A histidine on a strand of the target, a MazF family toxin from Bacillota, lies against two heavy-chain loops of the starting antibody Fv.

Target sequence: MGDICYIDFGEAYVSEIGYQHFGIILAFFHNKAFVVPMSGNHTAYVQAYSKDNPNGKRHLMRLGKVEGMNKESVLFINDAKFINTARIIDVKAHLSRQSELFKEIKQRVIKCLE

Starting design: VH: QVQLVQSGAEVKKPGSSVKVSCKASGGSISKQYISWVRQAPGQGLEWMGWILPIDDYTNYAQKFQGRVIITADESSNTAYMELNSLKSEDTAVYYCAKSITIYDKNGDIFTMTAMDIWGQGTMVTVSS VL: DIVLTQTPLSLPVSLGDQASISCRSSQSLDDGFGDTYLHWYLQKPGQSPKLLIYKVSNRASGVPDRFSGSGSGTDFTLKISRVEAEDLGVYFCSQLGLFRHTTFGAGTKLELK

Here is the predicted structure of the unmutated complex.
Amino acid sequence: MGDICYIDFGEAYVSEIGYQHFGIILAFFHNKAFVVPMSGNHTAYVQAYSKDNPNGKRHLMRLGKVEGMNKESVLFINDAKFINTARIIDVKAHLSRQSELFKEIKQRVIKCLE
Amino acid sequence: QVQLVQSGAEVKKPGSSVKVSCKASGGSISKQYISWVRQAPGQGLEWMGWILPIDDYTNYAQKFQGRVIITADESSNTAYMELNSLKSEDTAVYYCAKSITIYDKNGDIFTMTAMDIWGQGTMVTVSS
Amino acid sequence: DIVLTQTPLSLPVSLGDQASISCRSSQSLDDGFGDTYLHWYLQKPGQSPKLLIYKVSNRASGVPDRFSGSGSGTDFTLKISRVEAEDLGVYFCSQLGLFRHTTFGAGTKLELK
């Protein structure tokens, strides 16, 4: 899908993204969306894998600063999950499904299942 | 610098369909949101839906869901709006319009706002 | 759907007057990140709509500075400091964004007394 949404993830345990955060929608299935949560956490951003940080943590992926968001963002690849679409508050932006970035996010999520 | 030129006026009978074209020049529509808006005689503006051509991503107003089909042909740089099962109440001027689209650094993430470029409009008359 | 209510529906003026048009939304148009997705269009007789103001207060290219927009949340205002003959027509407020369907106000006709 590619939409970047503001989502109420609700209560969370340690290491899970909770409450209001952005997420990228990767797929819809009935009344659920499969999302990769995002955070502006600076420590997570610094620790994340990128071409400029090749020794960074591979379950974290830098997205950078997206127009209309206040902080540089990091994707929590290992917190990808289905959520009920009722949790989606707003659509803020769209990542093209044809982009290399979208393809990389999907591959990183798939890698977690291997 | 994008310009939008629409197909000519049409007269249709109730129960038929119409397909209006919107050809862009001065820029590609692939990464642009193209909306369709109509205006019945003496009435206000009514949004019908939009398309983002690169992803074939459409969004329709609930009133037109199931009757309207919005498409784009990137090779001809043209968007289309087809309205089926026409009624006399569908008599209107139909506009296409391009939104201001804002891109991230790499041109992969889009956000949009107001419609800044409008076509000239296409009169569609539905009469028995 | 978000309903936009414009007042007045007709606004008679003399040239050189200040004019003020109101638009009220049934829901907040703020996105929580500092953006507000309320826009203004002018449609002159026999013409397509033309964008005047986007995101509350940003003038579109070529729009004179006598046009200004303001507001937040649910209440918005378009002002024309000194009406000129070329400003006559119908003004529409609109909300447009990825997260919501687009809607328009019913329009305000700016016309000579």
């Amino acid at each position: 899908m590619g939409d970047i949404c503001y989502i109420d993830f609700g209560e969370a345990y340690v290491s899970e993204i909770g409450y209001q955060h952005f997420g990228i929608i990767l797929a819809f299935f009935h009344n659920k969306a499969f999302v990769v949560p995002m955070s502006g956490n600076h420590t997570a951003y610094v620790q994340a894998y990128s071409k400029d940080n090749p020794n960074g943590k591979r379950h974290l992926m830098r997205l950078g600063k997206v127009e209309g968001m206040n902080k540089e963002s990091v994707l929590f690849i290992n917190d990808a999950k289905f959520i009920n679409t009722a949790r989606i508050i707003d659509v803020k932006a769209h990542l093209s499904r044809q982009s290399e970035l979208f393809k990389e996010i999907k591959q990183r999520v798939i890698k977690c299942l291997e | 610098q994008v310009q939008l030129v629409q197909s000519g006026a049409e007269v249709k009978k109730p129960g038929s369909s119409v397909k209006v074209s919107c050809k862009a020049s001065g820029g590609s529509i692939s990464k642009q949101y193209i909306s369709w808006v109509r205006q019945a005689p003496g009435q206000g503006l009514e949004w019908m839906g939009w398309i983002l051509p690169i992803d074939d991503y459409t969004n329709y107003a609930q009133k037109f869901q199931g009757r309207v089909i919005i498409t784009a042909d990137e090779s001809s740089n043209t968007a289309y709006m087809e309205l089926n099962s026409l009624k006399s109440e569908d008599t209107a001027v139909y506009y296409c319009a391009k939104s201001i689209t804002i891109y991230d650094k790499n041109g992969d993430i889009f956000t949009m706002t107001a419609m800044d470029i409008w076509g000239q409009g296409t009169m569609v008359t539905v009469s028995s | 759907d978000i309903v936009l209510t414009q007042t007045p529906l007709s606004l008679p003026v003399s040239l050189g007057d200040q004019a003020s048009i109101s638009c009220r939304s049934s829901q907040s148009l703020d996105d929580g990140f500092g953006d507000t997705y309320l826009h203004w269009y002018l449609q002159k007789p026999g013409q397509s709509p033309k964008l005047l103001i986007y995101k509350v207060s940003n003038r579109a290219s070529g729009v004179p500075d006598r046009f200004s927009g303001s507001g937040s949340g649910t209440d918005f205002t378009l002002k024309i400091s000194r009406v000129e003959a070329e400003d006559l027509g119908v003004y529409f407020c609109s909300q447009l964004g990825l997260f919501r369907h687009t809607t328009f106000g019913a329009g305000t006709k700016l016309e000579l007394k």

Every structure and binding verdict here comes from computation, not experiment. Numbering runs sequentially along each chain. Antibody residues are marked heavy or light, and unmarked ones, such as that histidine, His94, belong to the target.

## Design 1: light Leu29Tyr

Q: What does light Leu29Tyr do in CDR-L1?

A: Predicted binding is stronger, and this becomes the current lead. Leucine has no lasting partner, whereas tyrosine reaches Asp90, resting against it and forming a hydrogen bond. A donor probably suits that acidic group. Nearby, light Leu98 trades Ala93 for Asp90, and light Phe99 gains Ile88 and Ile89.

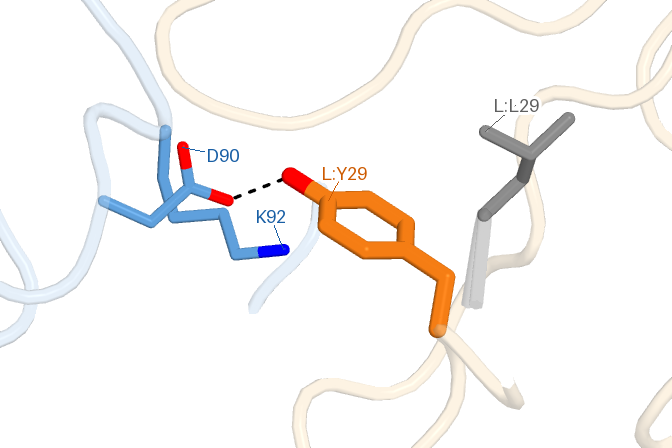
Light Leu29Tyr, with the old side chain gray, the new one orange, and target Asp90 and Lys92 blue. Throughout, dashed lines are the polar contacts of just the one model drawn; a bond that most other predictions lack is treated as absent in the text.

## Design 2: light Gly32Phe

Q: How does light Gly32Phe, adding a ring to the same loop, fare?

A: It ranks worse and is dropped. The ring meets Phe22 where glycine has no stable contact, but light Arg100 loses Val91. That loss, or reduced loop flexibility, may outweigh the new packing.

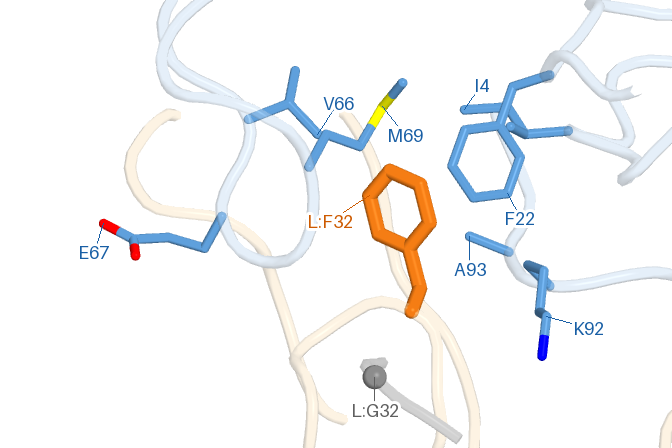
Light Gly32Phe near target Phe22, Met69 and Lys92, with the old binder overlaid on the new pose.

## Design 3: light Tyr29Arg

Q: What happens when light Tyr29Arg brings a positive charge to CDR-L1?

A: Predicted affinity is higher, so arginine enters the current lead. A salt bridge with Asp90 replaces tyrosine's hydrogen bond and packing, suggesting that this carboxylate prefers an opposite charge to a neutral donor.

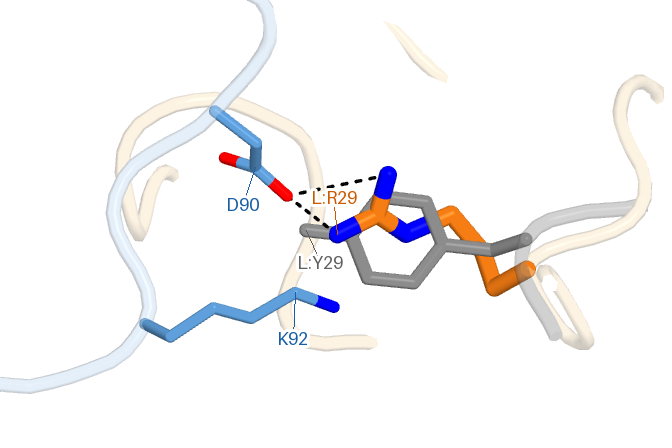
Light Tyr29Arg beside target Asp90 and Lys92.

## Design 4: light Gly32Phe

Q: With light Arg29 in place, what does light Gly32Phe do?

A: The ranking is about the same, and glycine stays. Glycine only grazes Asn70, while phenylalanine lies against Tyr6 and Phe22. In neither setting does added aromatic contact bring a predicted gain.

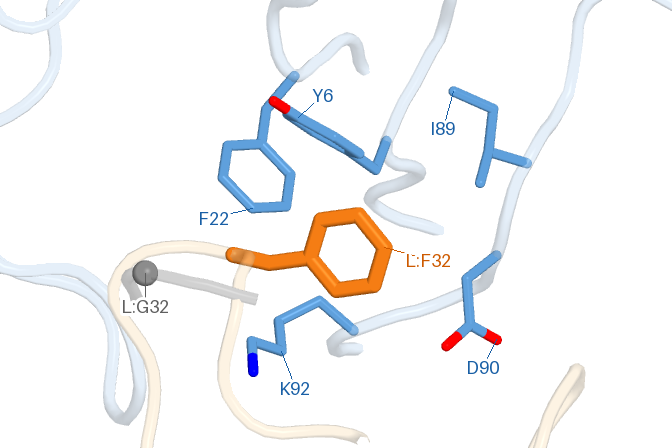
Light Gly32Phe near target Tyr6 and Phe22, with the old binder overlaid on the new pose.

## Design 5: light Phe33Asn

Q: What follows when light Phe33Asn swaps a CDR-L1 ring for a small amide?

A: Predicted binding hardly changes, and the current lead stands. Phenylalanine sits against Tyr6 and Phe22. Asparagine instead contacts Gly68 and Met69 and hydrogen-bonds to the Gly68 backbone, apparently an even trade.

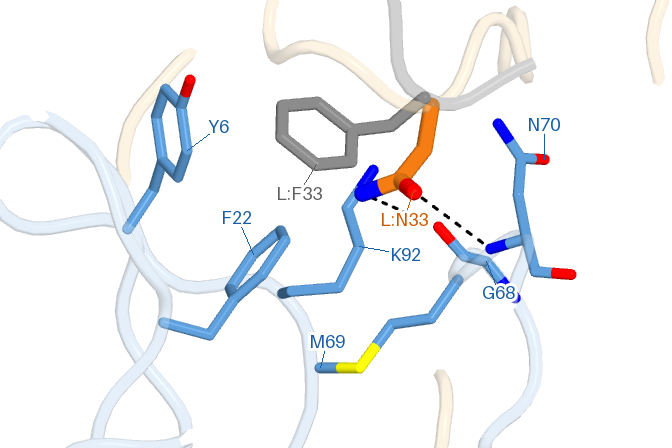
Light Phe33Asn among target Tyr6, Phe22, Gly68 and Met69.

## Design 6: heavy Tyr57His

Q: How does CDR-H2 respond to heavy Tyr57His?

A: Predicted affinity stays about level, so tyrosine remains. Histidine gives up packing against Asp3 but keeps the hydrogen bond to it and the contact with His94. Either polar ring seems able to do this job.

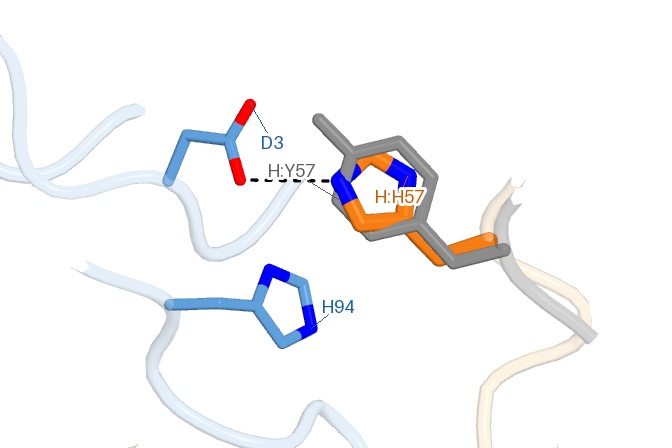
Heavy Tyr57His with target Asp3 and His94.

## Design 7: light Phe99Leu

Q: What is the effect of light Phe99Leu in CDR-L3?

A: Predicted binding is weaker, and the mutation is discarded. Phenylalanine spans Ile88, Ile89, Asp90 and Val91, and its backbone hydrogen-bonds to Asp90. Leucine, also hydrophobic but smaller, merely brushes Val91.

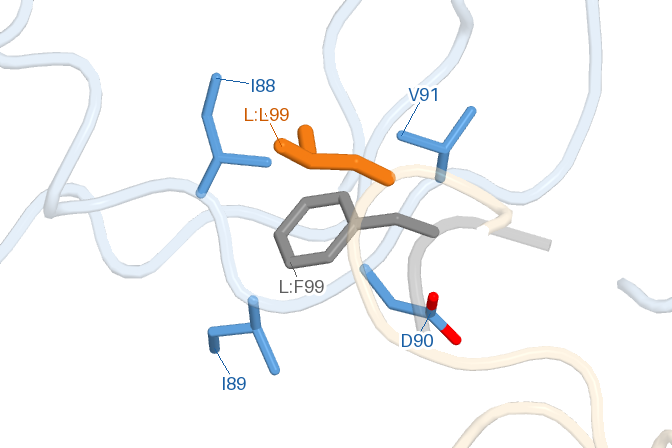
Light Phe99Leu alongside target Ile88 through Val91.

## Design 8: heavy Thr111Ile

Q: What comes of heavy Thr111Ile, which removes a hydroxyl from CDR-H3?

A: The design ranks better and becomes the current lead. Threonine leans on Glu67, while isoleucine settles against Val66 and Ala93. Covering these nonpolar side chains with another is the likely benefit.

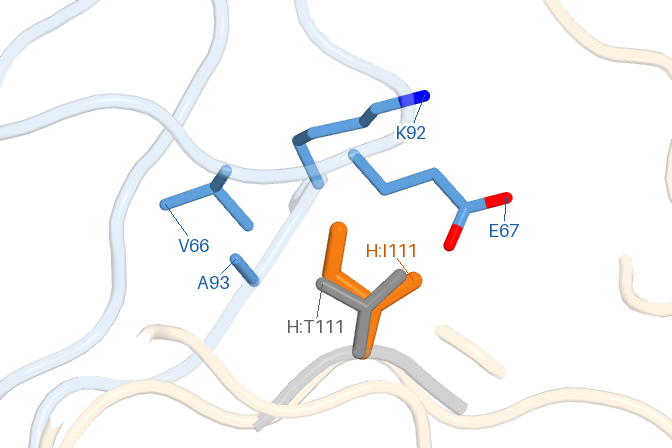
Heavy Thr111Ile with target Val66, Glu67 and Ala93.

## Design 9: light Phe99Ile

Q: How does light Phe99Ile, a branched replacement in CDR-L3, compare?

A: Predicted affinity is lower, so phenylalanine stays. Isoleucine only skims Asp90 and Val91, losing the broad packing and the backbone hydrogen bond, although light Phe33 gains Gly68. As with leucine, the ring's reach appears to be missed.

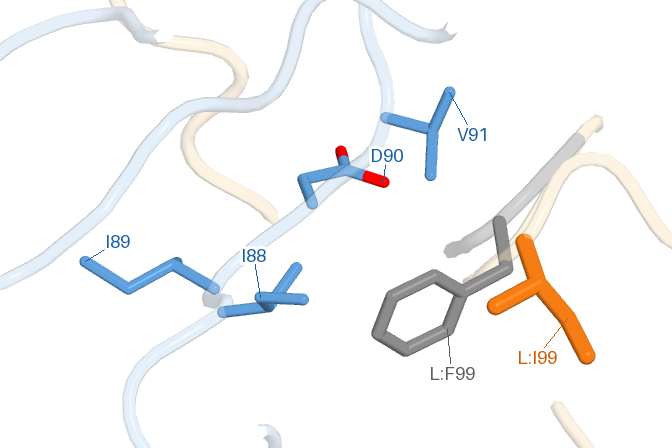
Light Phe99Ile alongside target Ile88 through Val91.

## Design 10: light Phe33Leu

Q: What about light Phe33Leu, which keeps this CDR-L1 position hydrophobic?

A: It roughly ties with the current lead and is not adopted. Leucine keeps Phe22 and exchanges Tyr6 and Lys92 for Met69. Together with asparagine, this suggests a tolerant position with alternative partners.

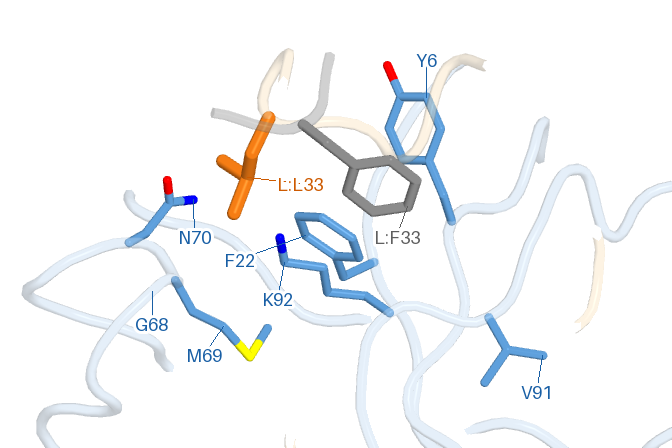
Light Phe33Leu among target Tyr6, Phe22, Met69 and Lys92.

## Design 11: heavy Tyr33Gln

Q: Where does heavy Tyr33Gln, in CDR-H1, leave the design?

A: It ranks far worse, and tyrosine is retained. Tyrosine makes only glancing contact with His94, and glutamine has no consistent partner. The contacts do not explain so large a drop; perhaps the ring supports neighboring loops.

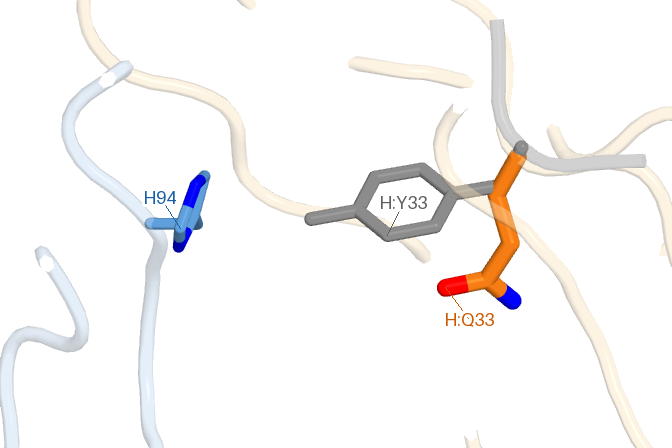
Heavy Tyr33Gln near target His94.

## Design 12: heavy Asp108Gln

Q: What results from heavy Asp108Gln, putting a longer, neutral side chain in CDR-H3?

A: Predicted binding is weaker, so aspartate stays. Both residues contact Ser99 and pair backbone to backbone with Ser96. Glutamine even adds hydrogen bonds to the Glu100 and Leu101 backbones, so contacts alone leave the decline unexplained.

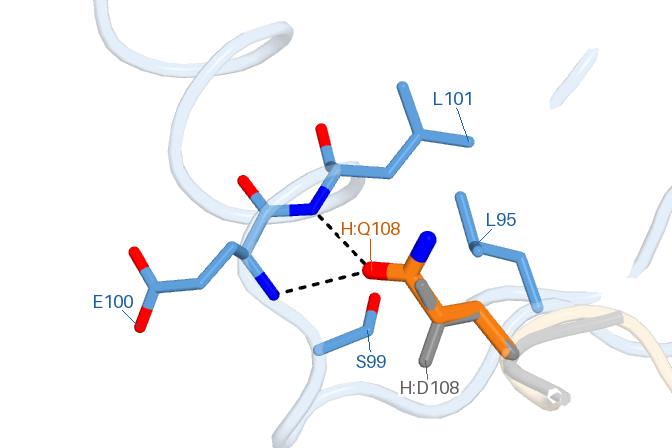
Heavy Asp108Gln with target Ser99, Glu100 and Leu101.

## Design 13: heavy Asp108Ser

Q: And if heavy Asp108Ser shortens that side chain?

A: The design ranks worse and is set aside. Serine keeps the backbone bond with Ser96 but loses Ser99. Since glutamine keeps Ser99 and also falls behind, the missing negative charge is a more plausible shared cause.

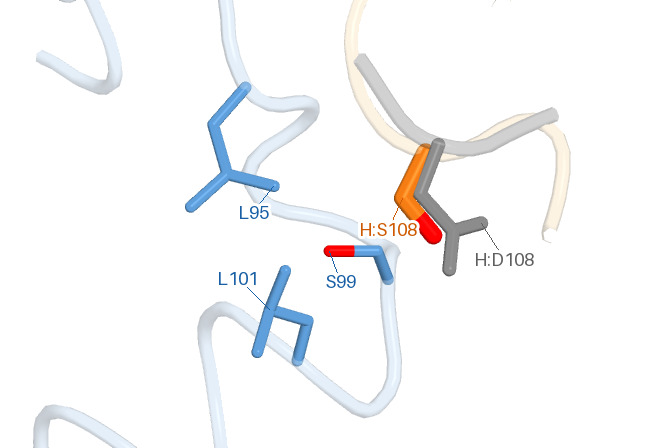
Heavy Asp108Ser with target Leu95, Ser99 and Leu101.

## Design 14: heavy Asp55Ile

Q: What happens when heavy Asp55Ile makes a CDR-H2 position nonpolar?

A: Predicted affinity is far lower, and the current lead stands. Aspartate hydrogen-bonds with His94, Ser96 and Arg97, whereas isoleucine simply rests on Ser96. Heavy Tyr33 and heavy Trp50 engage His94, but heavy Leu52 leaves it, and heavy Ile109 loses Val66 and Leu95. The polar network may position both CDR-H2 and CDR-H3.

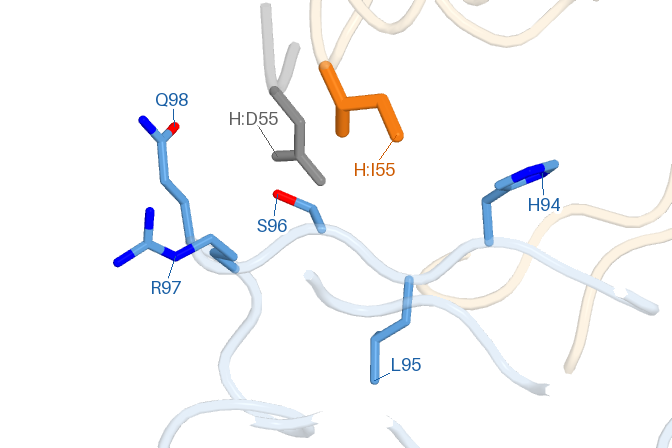
Heavy Asp55Ile beside target His94, Ser96 and Arg97.

## Design 15: light Arg29Tyr

Q: With heavy Ile111 present, how does light Arg29Tyr fare in CDR-L1?

A: It ranks worse, so arginine is kept. The Asp90 salt bridge reverts to a hydrogen bond and packing, again pointing to the value of a positive charge here.

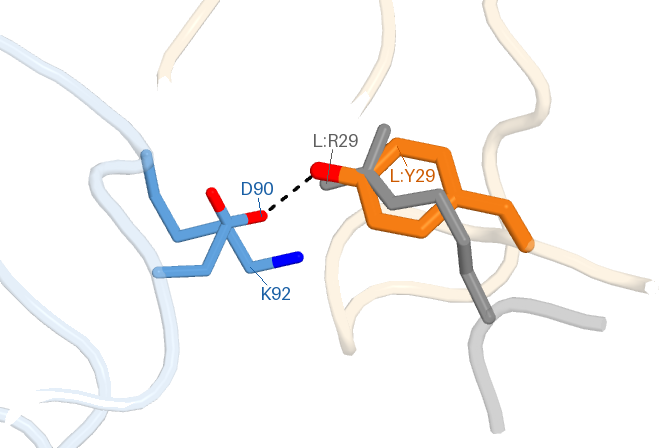
Light Arg29Tyr beside target Asp90 and Lys92.

## Design 16: heavy Asp55Asn

Q: What does heavy Asp55Asn, swapping an acid for its amide in CDR-H2, do?

A: Predicted binding is much weaker, and aspartate stays. Asparagine bonds to the Leu95 and Arg97 backbones but loses the hydrogen bonds to His94 and Ser96. Heavy Tyr33 and heavy Trp50 again meet His94, while light Arg100 loses Val91 and its Asp3 salt bridge. As the shape barely changes, the carboxylate itself, with two accepting oxygens, probably matters.

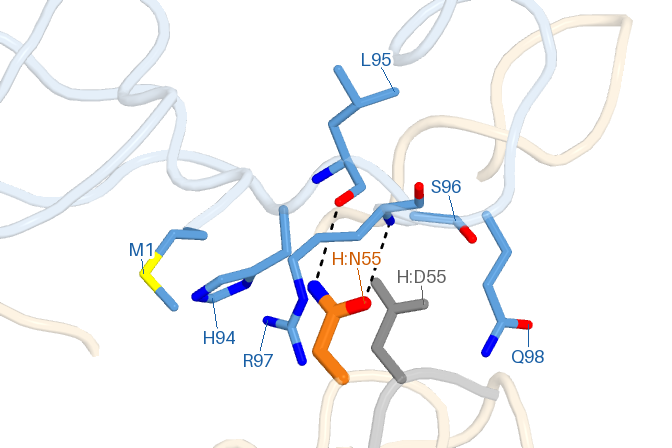
Heavy Asp55Asn beside target His94 through Arg97.

## Design 17: heavy Ile54Tyr

Q: How does a larger CDR-H2 side chain, from heavy Ile54Tyr, perform?

A: Predicted affinity is lower, and isoleucine remains. Tyrosine turns faint contacts with Ser96 and Gln98 into firm ones, and its backbone hydrogen-bonds to Gln98. Heavy Asp55 also gains a bond to Gln98 but stops packing against Arg97, so disturbing this neighbor may be the cost.

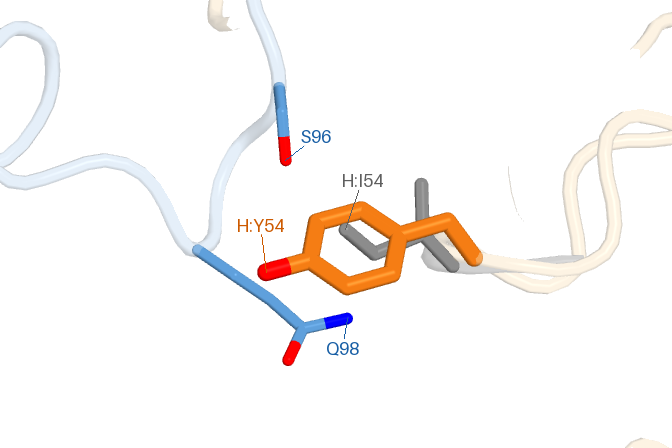
Heavy Ile54Tyr with target Ser96 and Gln98.

## What the predictions favor

Design 8 is the best overall. It carries light Leu29Arg and heavy Thr111Ile, and ranks far better than the start.

Final design: VH: QVQLVQSGAEVKKPGSSVKVSCKASGGSISKQYISWVRQAPGQGLEWMGWILPIDDYTNYAQKFQGRVIITADESSNTAYMELNSLKSEDTAVYYCAKSITIYDKNGDIFIMTAMDIWGQGTMVTVSS VL: DIVLTQTPLSLPVSLGDQASISCRSSQSRDDGFGDTYLHWYLQKPGQSPKLLIYKVSNRASGVPDRFSGSGSGTDFTLKISRVEAEDLGVYFCSQLGLFRHTTFGAGTKLELK

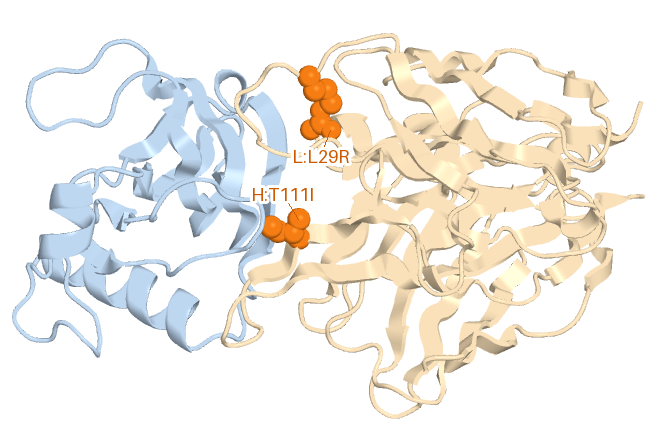
The final complex, with the target pale blue, the binder pale orange, and light Leu29Arg and heavy Thr111Ile as orange spheres.

The predictions favor a binder that follows the target from Ile88 to Ser99 with matching chemistry. At one end, they prefer positive light Arg29 opposite Asp90 and aromatic light Phe99 across Ile88 to Val91. At the other, they strongly prefer the heavy Asp55 carboxylate at His94, Ser96 and Arg97, and also favor acidic heavy Asp108. Between them, nonpolar heavy Ile111 suits Val66 and Ala93. Heavy Ile109 covers a hydrophobic patch and heavy Phe110 pairs with the His94 backbone, though neither is tested by mutation.

Light Phe33 and heavy Tyr57 tolerate the replacements tried. The predictions argue against neutralizing heavy Asp55 or heavy Asp108, removing the rings of light Phe99 or heavy Tyr33, and enlarging heavy Ile54. A ring in place of light Gly32 adds contacts but no predicted benefit.